Edits to a nanobody directed at a metal-binding protein from Halobacteriales

The target is a metal-binding protein from Halobacteriales, possibly a single domain of it, with the sequence: MTDRHELVEDLYHHLEATASLPVATRPSQYLGEAQAIVGDARGAPEPVVEKRVSQAALLLSHVDETGSEEADEHVERAREVVDEVLSEVR

The starting nanobody, numbered sequentially along its chain, is: EVQLVESGGGLVQPGGSLTLSCAASGSTVSSYFMAWYRQAPGKKRELVAGIFVTGLKIYMDSVKGRFTISRDNAKNSVYLQMNSLRAEDTAVYYCAALDQDDPYTDYWGQGTLVTVSS

Folding the sequences together gives this model.
Amino acid sequence: MTDRHELVEDLYHHLEATASLPVATRPSQYLGEAQAIVGDARGAPEPVVEKRVSQAALLLSHVDETGSEEADEHVERAREVVDEVLSEVR
Amino acid sequence: EVQLVESGGGLVQPGGSLTLSCAASGSTVSSYFMAWYRQAPGKKRELVAGIFVTGLKIYMDSVKGRFTISRDNAKNSVYLQMNSLRAEDTAVYYCAALDQDDPYTDYWGQGTLVTVSS
């Protein structure tokens, strides 16, 4: 059972994990903004979650290779979670 | 409190260009995430472009390379340059200022209509 709150927490965790990895400067700017934006969505009502996660989706769309294989995996998982959050919007 | 007023919408032929303007008053918007959203009839409102406080810009895939968001802090304004317009770009375009320190507070303009039609 995966509710929206758990999905947003999972998304935040993946983004947070990239902050401790050797990510190149340009990807780190997008990922850092995504982490901040998703952090604002934690515990928020559905309209706020939809807005913030939509912003995060666009931020992630600007990230290709980060320069860190481990961070790339977190980014891929983050994209999957974003898709799930946005598909569960009522 | 921030008030946002959009302008620059109108009727344009496919392949044409428009520049949307968003003038802010009441407070400076240099510390806000500024964005353009659009809503076509019968569709959900979608984020088209945004510019963060850091200057980082984001775009939806379908407008990448055609639209450019910019910020002019001296005029307390945000712009959306729209080039190579297509019928599917027809929508009401809204300017928004999102406060990152208070995620429950956002400000919206009244919208400006863009119609792309022959």

All structures and changes in binding described here are computed predictions, not laboratory measurements.

The starting design is the initial baseline. Ile58Arg, in the binder's CDR2, replaces a side chain that rests against target Leu58, Leu59 and His62. The variant is predicted to bind far worse. It has no reliable modelled position on the target, probably because a long, charged side chain fits poorly into this largely nonpolar patch.

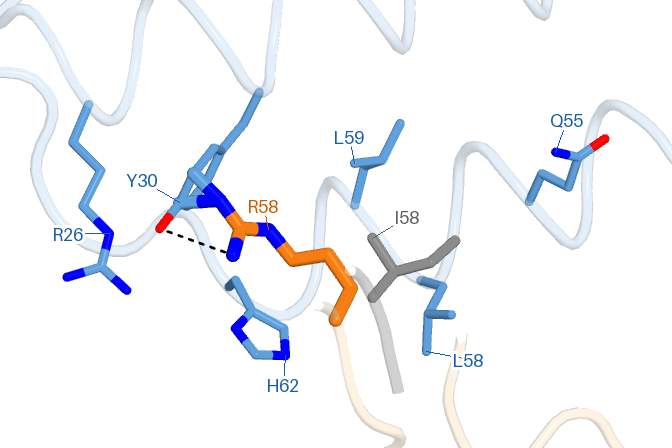
Ile58Arg, with the old side chain in gray, the new one in orange and target residues, including Leu58, Leu59 and His62, in blue. In every panel, a dashed line is a polar contact in that particular model; the text follows the consensus of the predictions, so the two can differ.

Asp106Leu, in CDR3, replaces an aspartate that forms a salt bridge with target Lys51. Computed binding goes down. The arrangement of the complex becomes uncertain, and a likely cause is that leucine cannot pair with the lysine's positive charge.

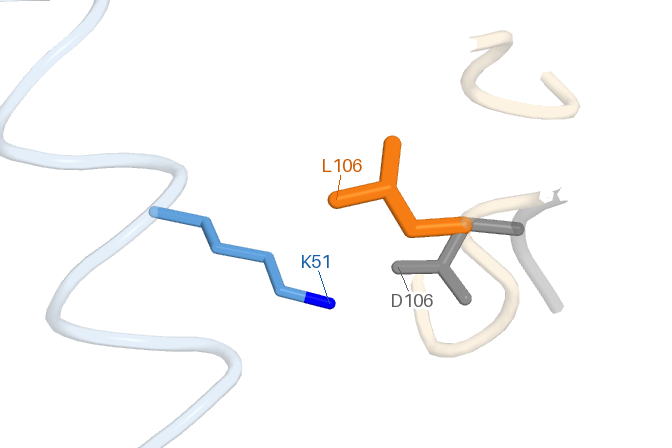
Asp106Leu, overlaid on the earlier design's pose, with target Lys51.

Ile58Thr changes the isoleucine that meets target Leu58, Leu59 and His62. Predicted binding is about the same, and the baseline is kept. Threonine touches the same residues, which suggests that a smaller branched side chain is sufficient here, even with a hydroxyl group.

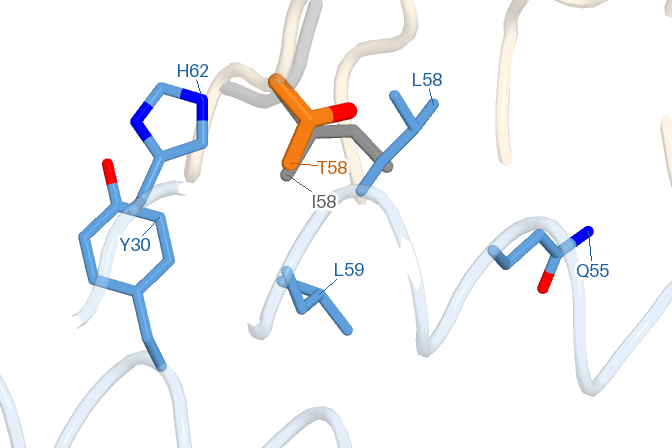
Ile58Thr with target Tyr30, Gln55, Leu58, Leu59 and His62.

Leu56Trp alters a CDR2 leucine lying against Gln29, Tyr30 and Glu33 on a target helix. Computed binding falls sharply. The variant cannot be placed with confidence, perhaps because the indole ring is too bulky for the space that leucine fills.

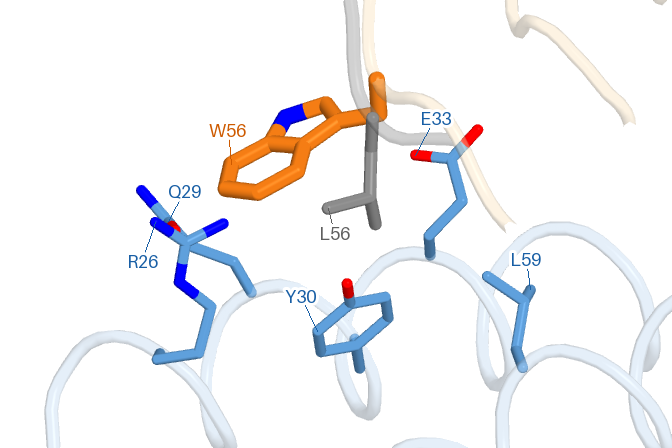
Leu56Trp with target Arg26, Gln29, Tyr30, Glu33 and Leu59.

Phe33Arg replaces a CDR1 ring that contacts target Gln55. The variant is predicted to bind about as well as the baseline and is not adopted. The arginine touches target Ile37 and forms a salt bridge with target Asp40, while binder Pro103 gains a backbone hydrogen bond to target Arg52. The new positive charge also lies near that of Arg52, so repulsion may cancel the gains.

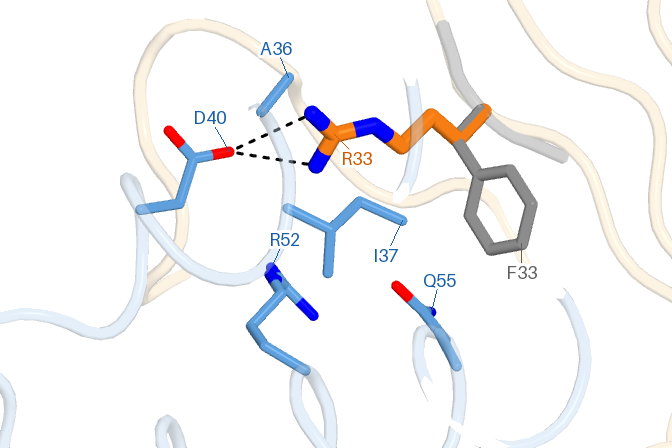
Phe33Arg with target Ile37, Asp40, Arg52 and Gln55.

Phe52Met, Leu56Tyr and Leu98Ile are made together. Binder Phe52 sits against target Glu33, Ile37 and Leu59, Leu56 meets target Gln29, Tyr30 and Glu33, and Leu98 only grazes target Arg52 and Gln55. The combination is predicted to bind worse. No dependable model of the complex emerges, and the loss cannot be assigned to any one edit.

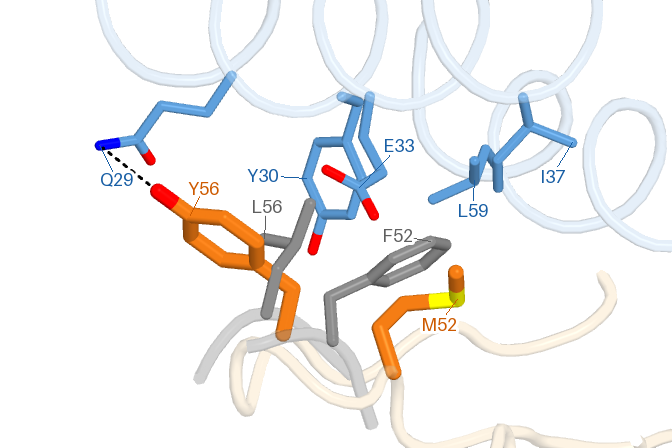
Leu56Tyr and Phe52Met with target Gln29, Tyr30, Glu33, Ile37 and Leu59.

Lys57Ile changes a CDR2 lysine in marginal contact with target Tyr30 and His62. Computed binding goes up, and this variant becomes the baseline. Ile57 makes a backbone hydrogen bond to target Tyr30. Because the bond does not involve the new side chain, the effect is probably indirect: a beta-branched residue may hold this stretch of the binder in a suitable extended shape.

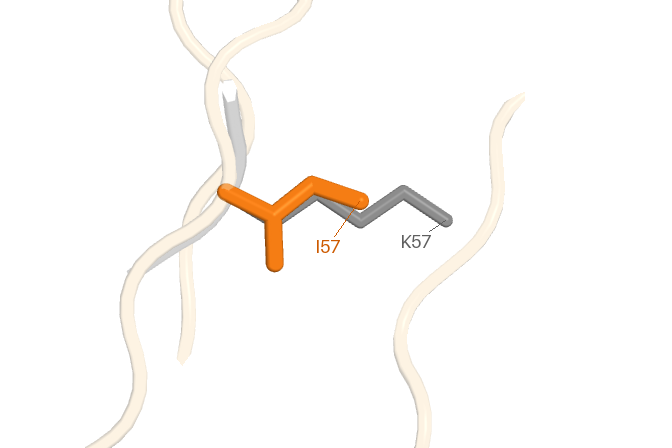
Lys57Ile, with no target residue close enough to be drawn.

Asp106Glu lengthens the acidic side chain paired with target Lys51. The variant is predicted to bind worse. Glutamate still forms the salt bridge, so the contacts do not explain the loss. The shorter, less flexible aspartate may simply position the charge better.

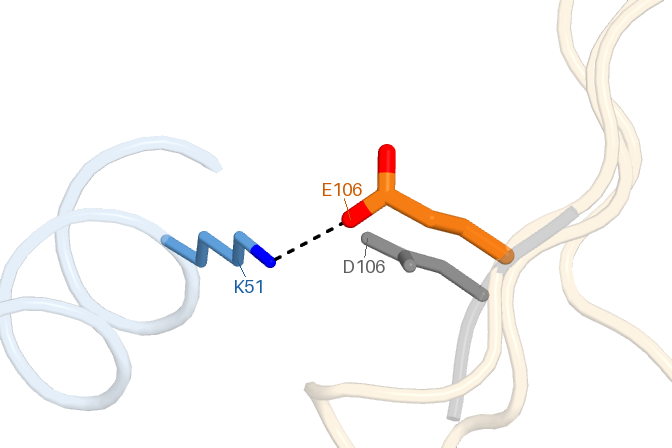
Asp106Glu with target Lys51.

Tyr59Arg replaces a CDR2 tyrosine whose backbone hydrogen bonds to target His62. Computed binding goes down. That bond survives, but binder Lys64 loses a hydrogen bond to target Ser61. The tyrosine side chain may help organize this edge of the interface in a way that a flexible, positive one does not.

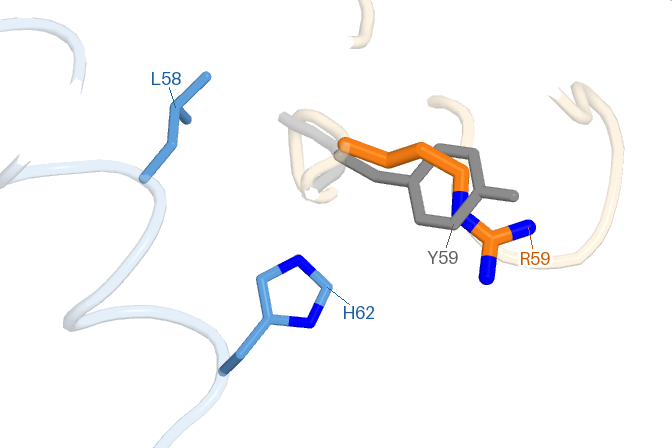
Tyr59Arg with target Leu58 and His62.

Leu98Asp changes a CDR3 leucine that, in the current baseline, leans on target Lys51. The variant is predicted to bind better, and the edit joins Lys57Ile in the baseline. Asp98 keeps that contact, forms salt bridges with target Lys51 and Arg52, and hydrogen bonds to target Gln55. Elsewhere, binder Thr54 gains a hydrogen bond to target Glu33, while binder Leu47 and Phe52 lose contact with Gln55. A carboxylate probably complements this basic, polar surface better than a hydrocarbon does.

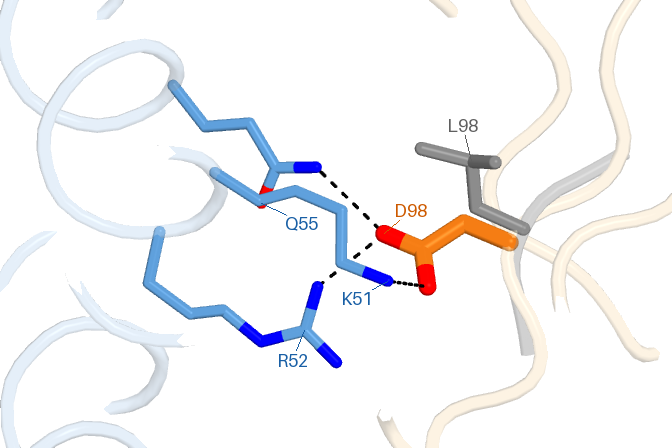
Leu98Asp with target Lys51, Arg52 and Gln55.

Gln100Met replaces a CDR3 glutamine that lightly brushes target Ile37, Asp40 and Arg52. Computed binding is essentially unchanged, so the baseline keeps glutamine. Methionine settles against Ile37 and Arg52, but the hydrogen bond from binder Thr54 to target Glu33 disappears, and the two effects may offset each other.

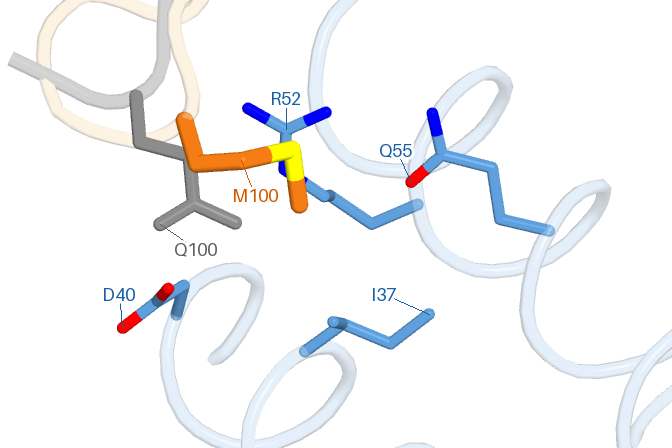
Gln100Met with target Ile37, Asp40, Arg52 and Gln55.

Phe33Leu, Leu56Phe and Ile58Phe are combined. Binder Phe33 contacts target Gln55, Leu56 contacts target Gln29, Tyr30 and Glu33, and Ile58 contacts target Leu58, Leu59 and His62. Predicted binding is far worse. Leu33 scarcely reaches Gln55, Phe56 adds a contact with Leu59, and Phe58 loses His62. Binder Leu47 regains target Gln55 and binder Asp61 hydrogen bonds to target Ser61, but the hydrogen bonds from binder Thr54 and Ile57 are lost. The new rings may displace CDR2, although no edit is isolated.

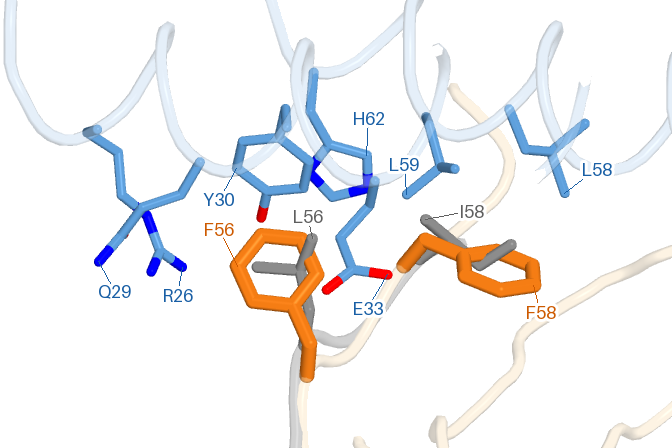
Leu56Phe and Ile58Phe with target Gln29, Tyr30, Glu33, Leu58, Leu59 and His62.

Asp106Tyr puts an aromatic ring in place of the aspartate that pairs with target Lys51. Computed binding goes down. Tyrosine lies against the lysine without forming a salt bridge, and this contact apparently cannot replace a well-placed negative charge.

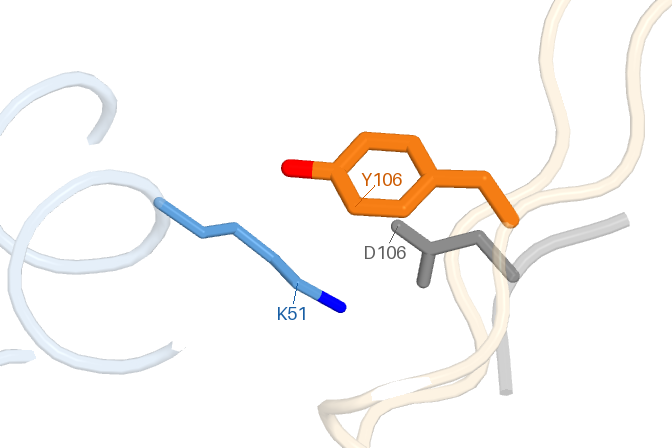
Asp106Tyr with target Lys51.

Leu56Tyr, Ile57Gln and Tyr104Gln form the next variant. Binder Leu56 touches target Gln29, Tyr30 and Glu33, Ile57 bonds through its backbone to target Tyr30, and Tyr104 rests on target Pro45. The variant is predicted to bind far worse. Tyr56 retains only Gln29, Gln57 keeps the backbone bond, and Gln104 merely skims target Pro45 and Val48. Poorer packing in both CDR2 and CDR3 is a plausible cause, but the share of each edit is unknown.

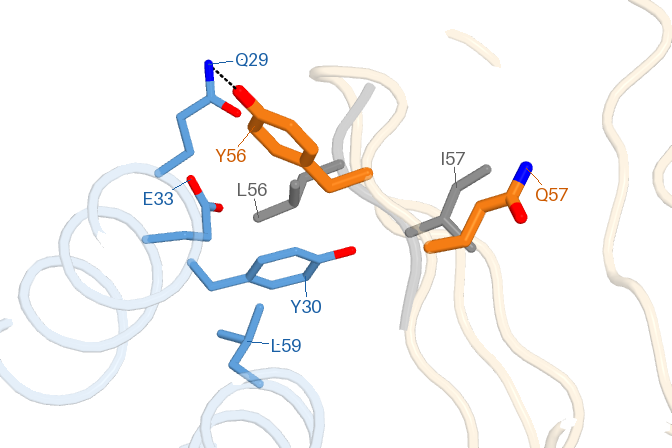
Leu56Tyr and Ile57Gln with target Gln29, Tyr30, Glu33 and Leu59.

Phe52Met, now made alone, replaces the CDR2 ring that contacts target Glu33 and Leu59 in this baseline. Computed binding drops. Methionine reaches only Leu59, and binder Asp98 no longer packs closely against target Lys51. A flexible side chain seems to cover this surface less well than a broad, flat ring.

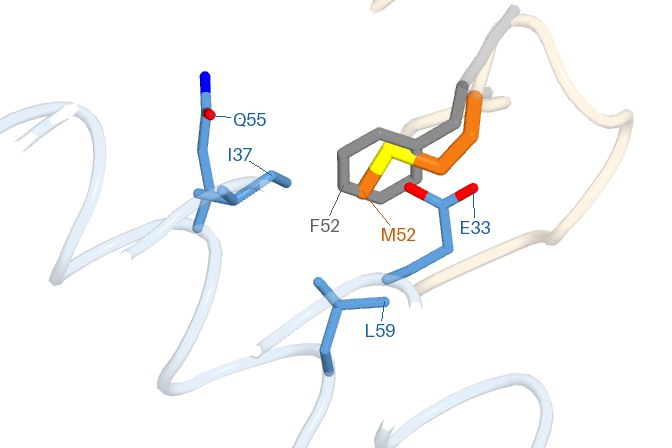
Phe52Met with target Glu33, Ile37, Gln55 and Leu59.

Phe52His exchanges the same ring, lying against target Glu33 and Leu59, for an imidazole. This variant is predicted to bind far worse. Histidine keeps both contacts and hydrogen bonds to Glu33, while binder Thr54 loses its own bond to that residue. The contacts hardly account for so large a loss, which may reflect the cost of burying a smaller, polar ring beside a leucine.

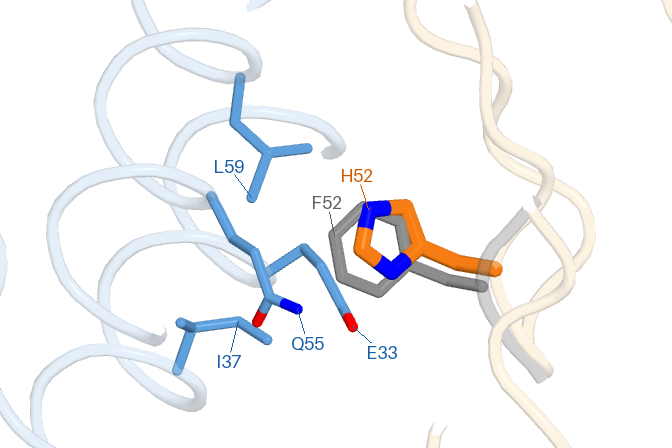
Phe52His with target Glu33, Ile37, Gln55 and Leu59.

Phe52Tyr, Tyr59Phe and Asp106Ile respectively alter the ring on target Glu33 and Leu59, the residue whose backbone bonds to target His62, and the salt-bridge partner of target Lys51. Computed binding goes down. Tyr52 adds target Ile37 to its contacts, Phe59 keeps the backbone bond, and Ile106 touches Lys51 with no charge pairing. Binder Thr54 loses its hydrogen bond to Glu33, and Asp98 its packing on Lys51. Losing Asp106 could be enough, given the other variants at that position, but the edits are not separated here.

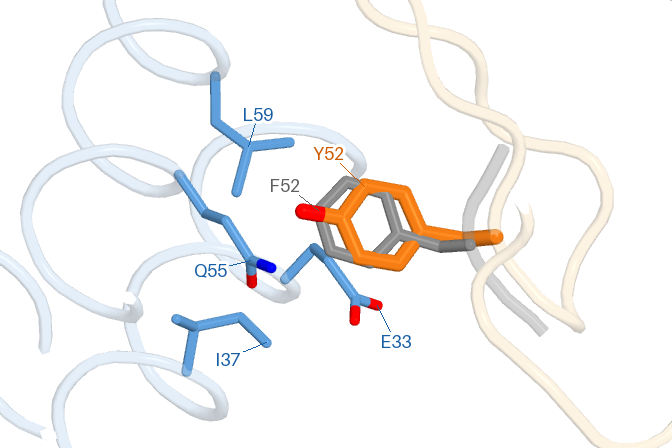
Phe52Tyr with target Glu33, Ile37, Gln55 and Leu59.

Tyr59Pro changes the residue whose main chain hydrogen bonds to target His62. Predicted binding falls steeply. The model gives no trustworthy placement of the binder. Proline lacks an amide hydrogen and restricts backbone angles, so it probably disrupts the local structure as well as removing the tyrosine ring.

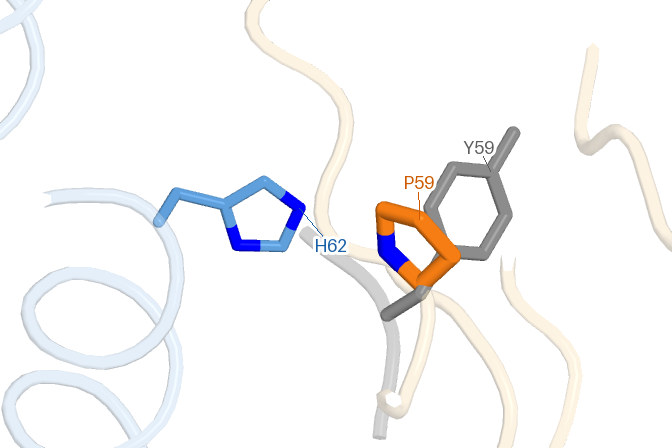
Tyr59Pro with target His62.

Thr28Ser, Ile58Ala and Gln100Met are made together. Binder Thr28, in CDR1, has no consistent contact with the target, Ile58 lies against target Leu58, Leu59 and His62, and Gln100 brushes target Ile37, Asp40 and Arg52. The variant is predicted to bind better and becomes the baseline. Ser28 remains uninvolved, Ala58 keeps the isoleucine's partners, and Met100 rests on Ile37 and Arg52. Binder Leu47 and Phe52 regain target Gln55, and binder Tyr59 adds a backbone hydrogen bond to target Ser61. Gln100Met alone makes little difference, so one possibility is that the smaller Ala58 lets the surfaces approach more closely. Neither Ile58Ala nor Thr28Ser is tested alone, however, and the gain belongs to the combination.

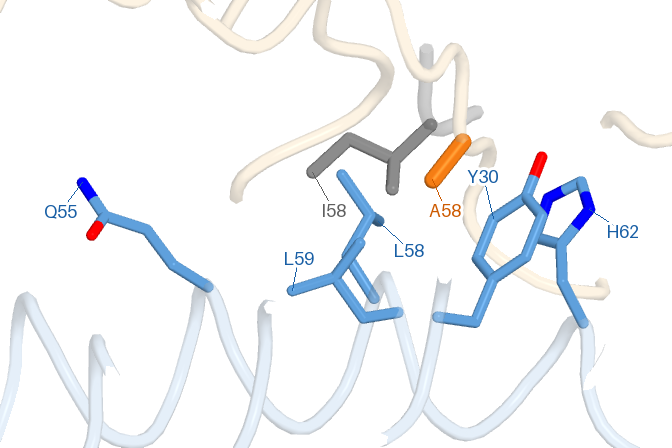
Ile58Ala with target Tyr30, Gln55, Leu58, Leu59 and His62.

This last variant is the best design overall and is predicted to bind far better than the starting nanobody, with a confidently modelled interface. It carries Thr28Ser, Lys57Ile, Ile58Ala, Leu98Asp and Gln100Met.

Its sequence is: EVQLVESGGGLVQPGGSLTLSCAASGSSVSSYFMAWYRQAPGKKRELVAGIFVTGLIAYMDSVKGRFTISRDNAKNSVYLQMNSLRAEDTAVYYCAADDMDDPYTDYWGQGTLVTVSS

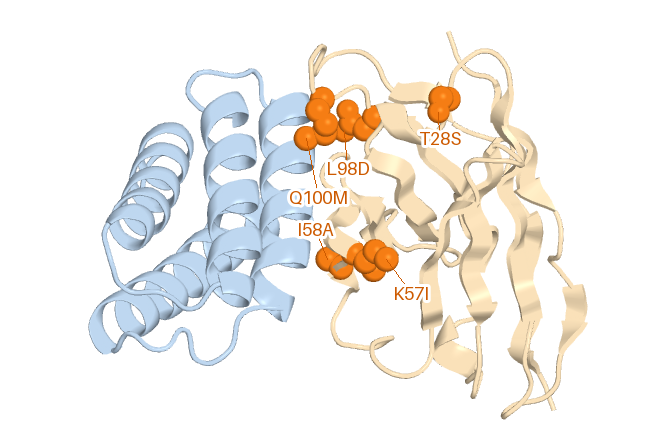
The whole final complex, with the target in pale blue, the binder in pale orange and side chains that differ from the start as orange spheres.

The predictions favor a binder that fits CDR2 closely against the target's helices. Binder position 52 does best with a nonpolar aromatic ring, phenylalanine, over target Glu33, Ile37 and Leu59, and position 56 with a medium-sized leucine against target Gln29, Tyr30 and Glu33. Position 58 accepts small or moderate uncharged side chains beside target Leu58, Leu59 and His62. Positions 57 and 59 supply backbone hydrogen bonds, with isoleucine and tyrosine the preferred residues among those tried. Binder Phe33, Leu47 and Lys64 add contacts along the target helix bearing Gln55, Ser61 and His62.

In CDR3, the predictions favor short acidic side chains, with Asp98 facing target Lys51 and Arg52 and Asp106 also pairing with Lys51. Binder Pro103 and Tyr104 cover the nonpolar surface at target Pro45 and Val48, and methionine is tolerated at position 100. The predictions argue against bulky rings at binder position 56, arginine and possibly phenylalanine at 58, histidine or methionine at 52, proline or arginine at 59, and every tested replacement of Asp106, including glutamate.